# Minibinder mutations against Rab9 effector protein with kelch motifs

Target, Rab9 effector protein with kelch motifs from Eleutherodactylus coqui (possibly a single domain): MTWEQLRTKGEPPPPCAAHSLVCWKNFIYIFGGMTETGPISTMYRFDTEEHLWAQMKFESPSPPSRLDHSMCLVPWKIRADASAEDHKSVPICLIFGGMDTAGELFNDCYVTALQE

Starting minibinder, 71 residues: PELYVLSLFAGETLIDEAVADSDDRAFEALNEMLERIVREGRNVLPQVVATDESGRPPRDRPSVAELLARN

Folding the sequences together gives this model.
Amino acid sequence: MTWEQLRTKGEPPPPCAAHSLVCWKNFIYIFGGMTETGPISTMYRFDTEEHLWAQMKFESPSPPSRLDHSMCLVPWKIRADASAEDHKSVPICLIFGGMDTAGELFNDCYVTALQE
Amino acid sequence: PELYVLSLFAGETLIDEAVADSDDRAFEALNEMLERIVREGRNVLPQVVATDESGRPPRDRPSVAELLARN
């Protein structure tokens, strides 16, 4: 087995450590971590089929920058509308815990539904 | 029975809130909040906050992360 660096497109994250990630379908989602210029509070998605990085943009403020936080997926069944009996499986991404650069612990929780 | 007050905040803006009288009802309320976000097509990453009736974090009850992980 050998390691090779992939050639990728788009907006890759800066090199970082102590981030967290989850995988869903052909996507890898990465949040937070420490970069050379400090901790970040951005989420990136890598499309493993297209070899494409994108920075995820939300209509709400980002969580505070953090390190060593937890990130997980919860498979979630939701109804398409209030009267439907059919459910759609949607992954829910949780971000919680971790610390700032001073070592102060977070006790908050953020959620978002992942979509293609 | 003690009550949960569950709130979703987009930044400082309260975008949803529910009251539940048990852990199971709290899970159902969170589920309905998430369903509304998905149905409305909102691209948000809100904070989920759970408190008791006095607005304090509930003690001896599952965290929000633990409630969401029950699925």
């Amino acid at each position: 087995m050998t390691w090779e660096q992939l050639r990728t497109k788009g907006e890759p994250p800066p090199p970082c450590a102590a981030h967290s990630l989850v995988c869903w379908k052909n996507f890898i989602y990465i949040f937070g971590g420490m970069t050379e210029t400090g901790p970040i509070s951005t989420m990136y998605r890598f499309d493993t089929e297209e070899h494409l990085w994108a920075q995820m943009k939300f209509e709400s403020p980002s969580p505070p920058s953090r390190l060593d936080h937890s990130m997980c997926l919860v498979p979630w069944k939701i109804r398409a509308d209030a009267s439907a009996e059919d459910h759609k499986s949607v992954p829910i991404c949780l971000i919680f815990g971790g610390m700032d650069t001073a070592g102060e612990l977070f006790n908050d929780c953020y959620v978002t539904a992942l979509q293609e | 029975p003690e009550l949960y007050v569950l709130s979703l905040f987009a930044g400082e803006t309260l975008i949803d809130e529910a009251v539940a009288d048990s852990d199971d009802r709290a899970f159902e309320a969170l589920n309905e909040m998430l369903e509304r976000i998905v149905r409305e097509g909102r691209n948000v990453l809100p904070q989920v906050v759970a408190t008791d009736e006095s607005g304090r974090p509930p003690r001896d009850r599952p965290s929000v992360a633990e409630l969401l992980a029950r699925n």

The binder's third strand and the loop before it paired with the target strand at C109 to V111. That loop also reached a pocket lined by target F58, P63, I95 and Y110, while the binder's two helices covered the surface around target W76. No binder here was made or tested, and all structures and binding effects are predictions.

Each variant was built on the best design so far, called the working design. Mutations always refer to the binder.

## The pocket and the adjoining strand

The first variant was R39K+L45Q+L68V+N71S. Binder R39 had touched target A80 and D81, L45 had occupied the pocket, L68 had met target W76 and L94, and N71 had grazed target V74 to W76. When these mutations were introduced, predicted binding declined. Binder Q45 hydrogen-bonded to target S62 and T112 but left I95, Y110 and V111, while binder K39 and S71 made no lasting contact. The new polar bonds probably did not repay the lost hydrophobic packing.

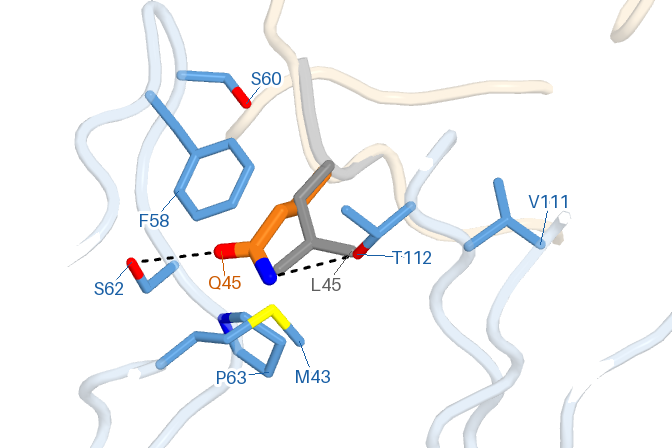
L45Q near target F58, S62, P63 and T112, with the old side chain gray, the new one orange and target residues blue. In every panel, a dashed line is a polar contact in that particular model; the text follows the consensus of the predictions, so the two can differ.

In V38T+V44A+L45F+Q47R, the old side chains had touched target I78, S60, the pocket and Y110, respectively. Predicted binding was judged about equivalent, and the starting design stayed. Binder F45 reached target M43, T38 added target V90 and R47 added target D108, whereas A44 let go of target S60. Gains and losses may have cancelled.

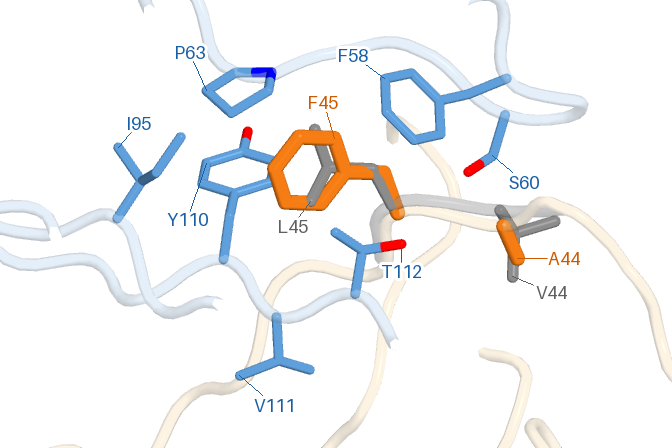
L45F and V44A with target F58, S60, P63, I95 and Y110.

N31L+L45D replaced an asparagine hydrogen-bonded to target W76 and the leucine in the pocket. The variant was predicted to lose a great deal of affinity. It could not be placed reliably on the target, so its contacts were unknown. The cost of burying a carboxylate among nonpolar side chains was a likely contributor.

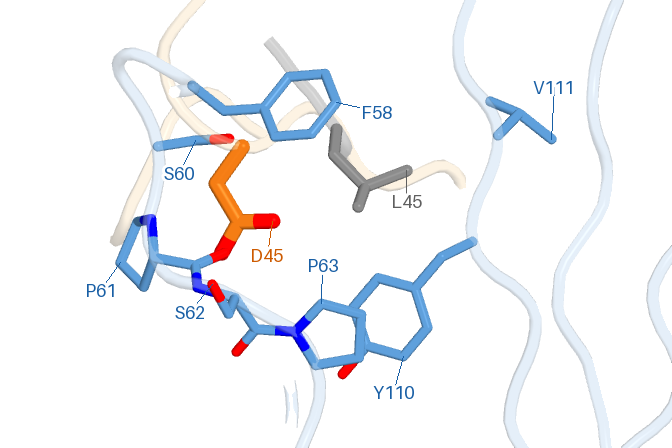
L45D, laid onto the earlier design's pose, near target F58, P63 and Y110.

E35D+L45F changed the pocket leucine and a glutamate that lay against target I78 and formed a salt bridge with target R79. Binding was expected to increase, and this became the working design. Binder D35 kept the salt bridge and hydrogen-bonded to target W76, while F45 again reached target M43. The ring plausibly filled the pocket more fully, but L45F had also appeared in a neutral variant, so the credit belonged to the pair.

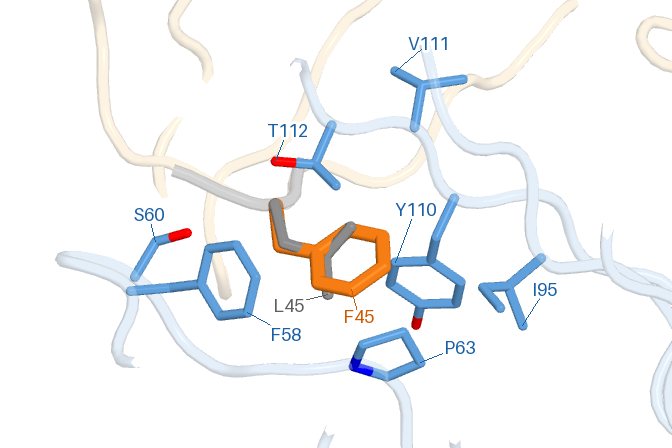
L45F among target F58, P63, I95, Y110 and V111.

Next came E32R+N43D+F45Y+V48A. Binder E32 had brushed target R79, N43 had contacted target K57 to E59, F45 had filled the pocket, and V48 had met target C109 and V111. The model suggested that this variant should bind less tightly than the working design. Binder Y45 added a hydrogen bond to the target C93 backbone, but D43 lost target F58 and the bond to the K57 backbone. Aspartate lacks asparagine's side-chain donor, which may explain part of the decline.

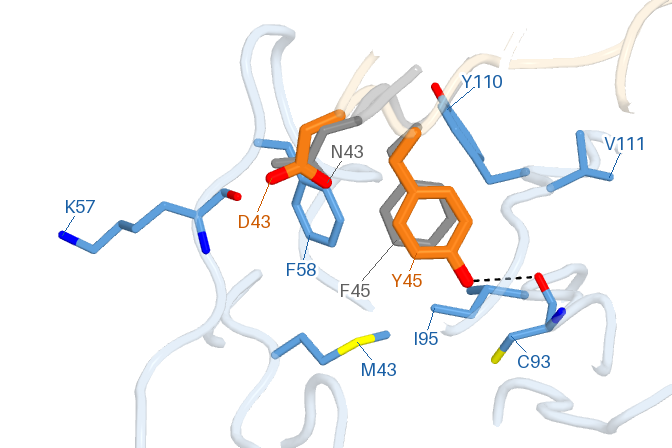
F45Y and N43D with target M43, K57, F58 and C93.

Q47Y+V48F altered the third strand, where binder Q47 had rested on target Y110 and V48 on target V111. The sequence was modelled as binding more tightly and became the working design. Binder Y47 touched target D108 as well as Y110, and F48 kept both target V111 and the backbone bond to target C109. Elsewhere, binder R42 gained a salt bridge to target E59, and binder P57 met target N107. Aromatic residues suit strands and may have covered this one better.

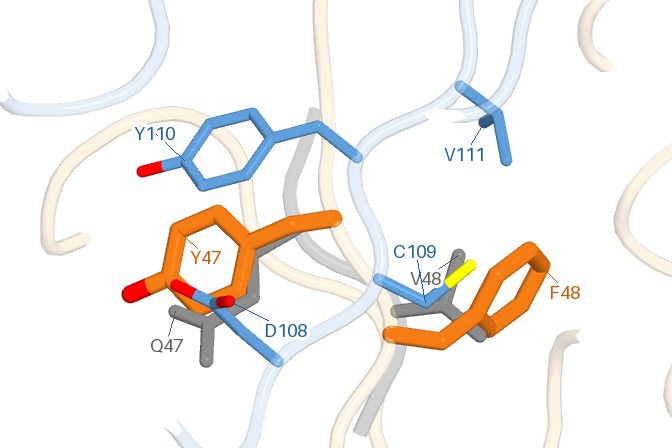
V48F and Q47Y along target D108, C109, Y110 and V111.

F45A+L68E replaced the pocket phenylalanine and the second-helix leucine beside target W76. With these mutations in the working design, predicted binding fell sharply. No dependable bound arrangement emerged. Alanine would leave the pocket largely empty, and glutamate would bring charge to a nonpolar patch, so either could have been responsible.

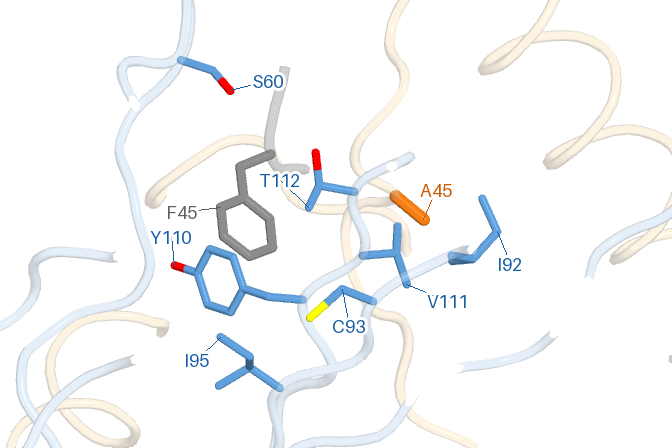
F45A, laid onto the earlier design's pose, near target I95, Y110 and V111.

## The W76 surface and its neighbours

In L6I+A10E+N31R+V44A, binder L6 had made no lasting contact, A10 had grazed target S60, N31 had touched target W76 and R79, and the V44 backbone had bonded to target T112. Predicted binding was judged better, and all four mutations were carried forward. Binder E10 settled against target S60, R31 and the unchanged F27 lay on target W76, and A44 kept the backbone bond. Binder I6 still had no steady partner. These modest shifts did not single out a cause.

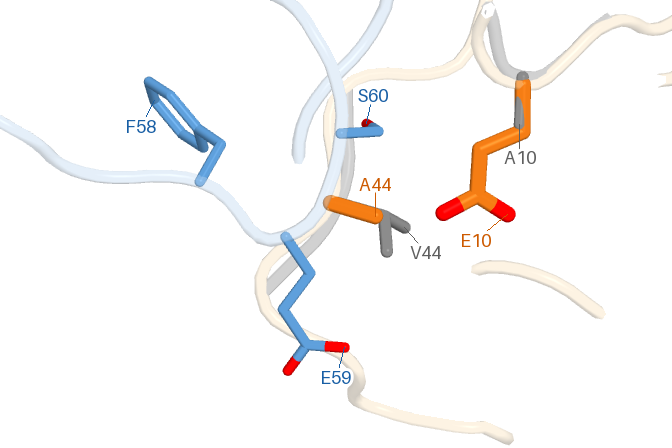
V44A and A10E beside target F58, E59 and S60.

E10R+R31Q+L34Y+F48L changed binder E10 on target S60, binder R31 and L34 on target W76, and binder F48 on target V111. The variant was predicted to lose much of its affinity. Binder Y34 added target I92 and V111, and Q31 and L48 kept their predecessors' partners, but R10 only skimmed the target. The binder also lost its R42 salt bridge and its A50 backbone bond to target N107. A bulkier residue at 34 may have disturbed the overall fit.

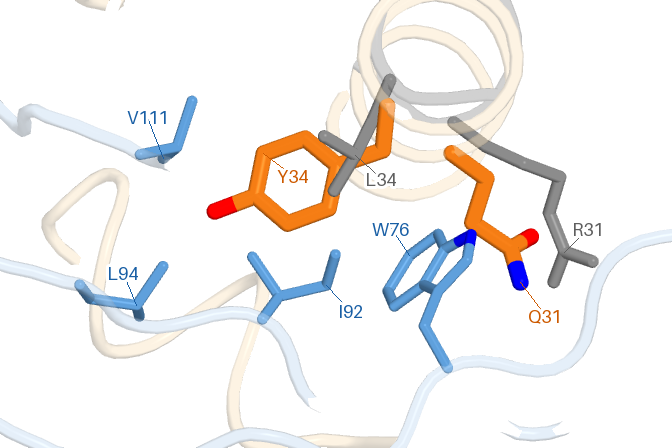
L34Y and R31Q with target W76, I92, L94 and V111.

L34M+P46I replaced the leucine on target W76 and a proline whose backbone bonded to target V111. Binding was expected to decrease greatly relative to the working design. Binder I46 kept that bond and M34 spread to target I92 and V111 to A113, but F45 no longer reached target M43. Proline's rigidity may have helped seat the pocket residue, although neither mutation was tried alone.

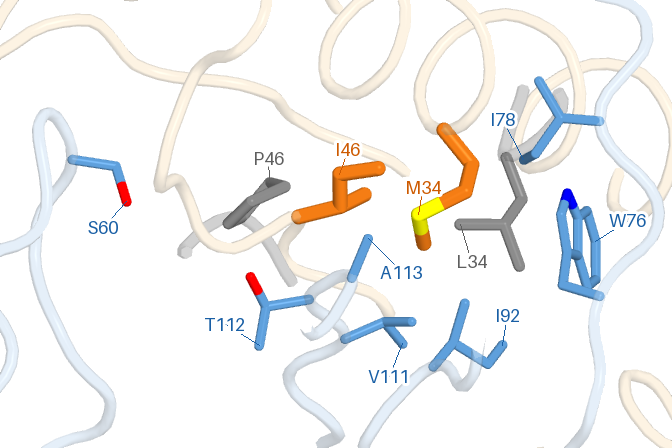
L34M and P46I near target W76, I92, V111 and A113.

F45Y+L68F added a hydroxyl to the pocket ring and enlarged the leucine against target W76. By prediction, it should bind far less tightly than the working design. Binder F68 added target L94, while Y45 picked up target S62 but lost M43 and V111. Both variants with tyrosine at 45 fared worse, suggesting that the pocket accommodated the hydroxyl poorly, though each carried other mutations.

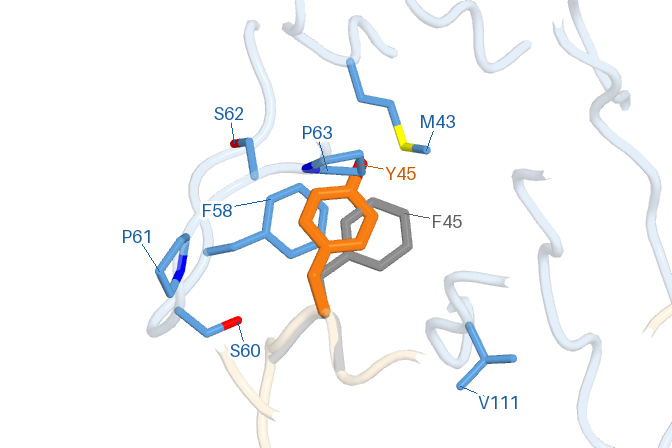
F45Y among target M43, F58, S62, P63 and V111.

F45L+F48H exchanged the phenylalanines in the pocket and on target V111. This sequence was modelled as binding much more loosely, and its position on the target was uncertain. Leucine had occupied the pocket in the starting design, so its smaller size seemed an incomplete explanation. The more polar histidine beside target V111 may have contributed.

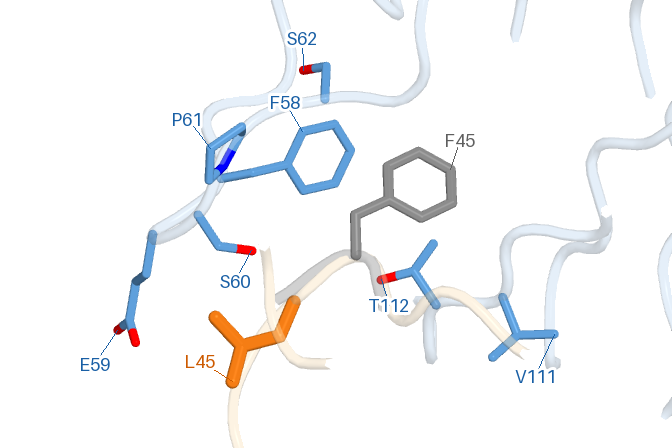
F45L near target F58, S60, V111 and T112.

R31L+P57L changed an arginine touching target W76 and a loop proline touching target N107. When the pair entered the working design, predicted binding declined. Both leucines kept those partners, but binder F27 and L68 came away from target W76 as binder V38 moved onto it. The helices may have sat less favourably around the tryptophan.

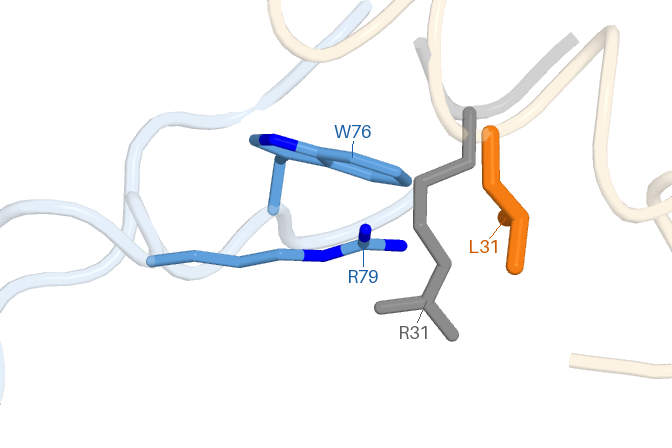
R31L beside target W76 and R79.

## The binding loop and the rim of the site

R42F+F45D+V49E+N71H followed. Binder R42 had paired with target E59, F45 had filled the pocket, V49 had touched target D108, and N71 had bonded to the target P75 backbone. Predicted binding was judged far worse. Binder D45 lost most of the pocket, and although F42 found target I92 and V111 to A113, the salt bridge was gone. Binder H71 lost the P75 bond, and E49 lay against the like-charged target D108. The vacated pocket was probably a major cost.

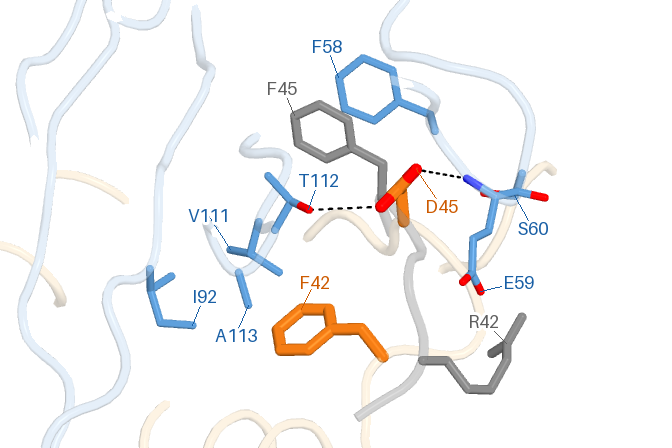
F45D and R42F with target F58, E59, I92 and V111.

R42Q+Y47W replaced the arginine paired with target E59 and the tyrosine on target Y110. The variant was predicted to lose affinity. Binder W47 kept target Y110 and added D108, whereas Q42 found no steady partner. With the strand contact preserved, the missing charge pair was the likelier cause.

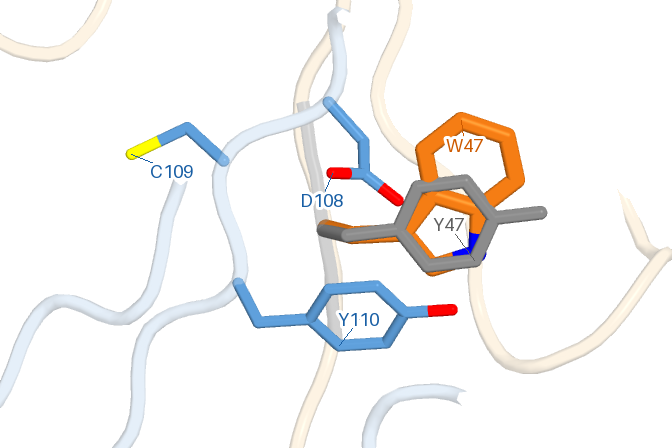
Y47W beside target D108, C109 and Y110.

In G11I+R42Y+P57M+N71M, the old residues had respectively grazed target P61, paired with E59, touched N107 and bonded to the P75 backbone. Binding was expected to drop far below that of the working design. Binder I11 lay on target P61, M57 on target N107 and M71 on target V74 and W76, while Y42 only brushed target Q115. Extra nonpolar contact apparently could not replace the salt bridge and hydrogen bond.

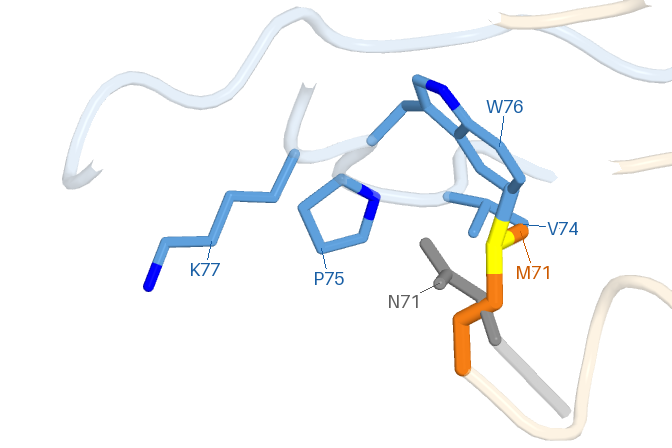
N71M near target V74, P75, W76 and K77.

F45D+P46I changed the pocket residue and the neighbouring proline bonded to target V111. The calculation indicated that it should bind far less tightly. Binder I46 retained the backbone bond, but D45 touched only target P61, and the R42 salt bridge disappeared. As in the other variants with aspartate here, a short, charged side chain seemed ill suited to the pocket.

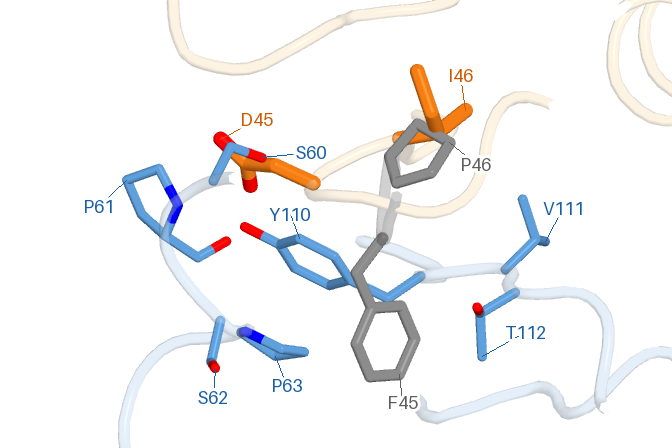
F45D and P46I with target S60, P61, P63 and V111.

F45V+N71L replaced the pocket ring and the asparagine bonded to target P75. The sequence was computed to bind much more loosely. Binder V45 still met target F58, P63, Y110 and T112 but no longer M43, I95 or V111. Binder L71 lost the hydrogen bond, and the contacts with target N107 also went. Valine was nonpolar but probably too short to fill the pocket.

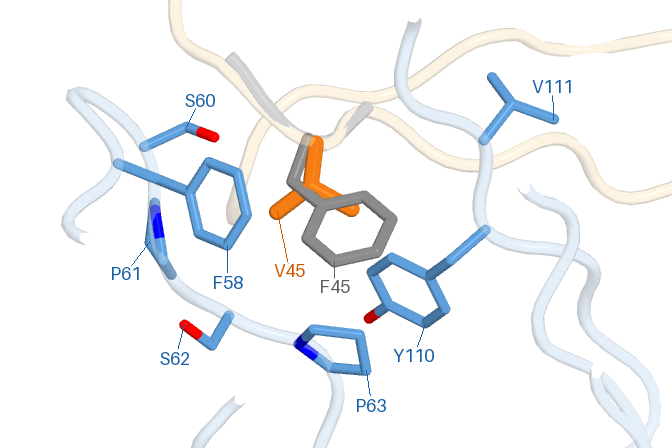
F45V among target F58, S60, P63 and Y110.

## The whole interface

The best design overall carried L6I+A10E+N31R+E35D+V44A+L45F+Q47Y+V48F. It was predicted to bind far better than the start, with a confidently modelled interface.

Final sequence: PELYVISLFEGETLIDEAVADSDDRAFEALREMLDRIVREGRNAFPYFVATDESGRPPRDRPSVAELLARN

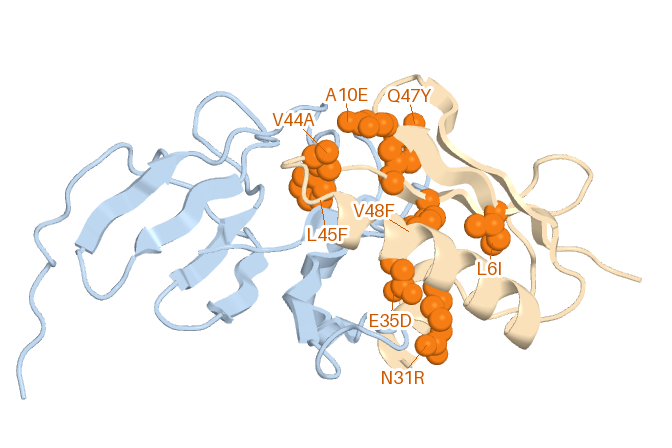
The final complex, with the target pale blue, the binder pale orange and side chains that differ from the start as orange spheres.

Because mutations always came in groups, preferences at single positions remained inferences. The predictions favoured phenylalanine at binder position 45, large and nonpolar enough to reach target M43 and I95. Next to it, they favoured binder P46 and the aromatic Y47 and F48, with backbone bonds to the target strand intact. Around target W76, they favoured binder F27, R31, the leucines at 34 and 68, and a hydrogen-bonding D35. At the rim, they favoured specific polar partners: binder R42 for target E59, and binder N43 and N71 for the backbones of target K57 and P75.

The predictions argued against small, polar or charged residues at binder position 45, against replacing the leucines at 34 and 68, and against trading the rim's salt bridge and hydrogen bonds for more hydrophobic contact.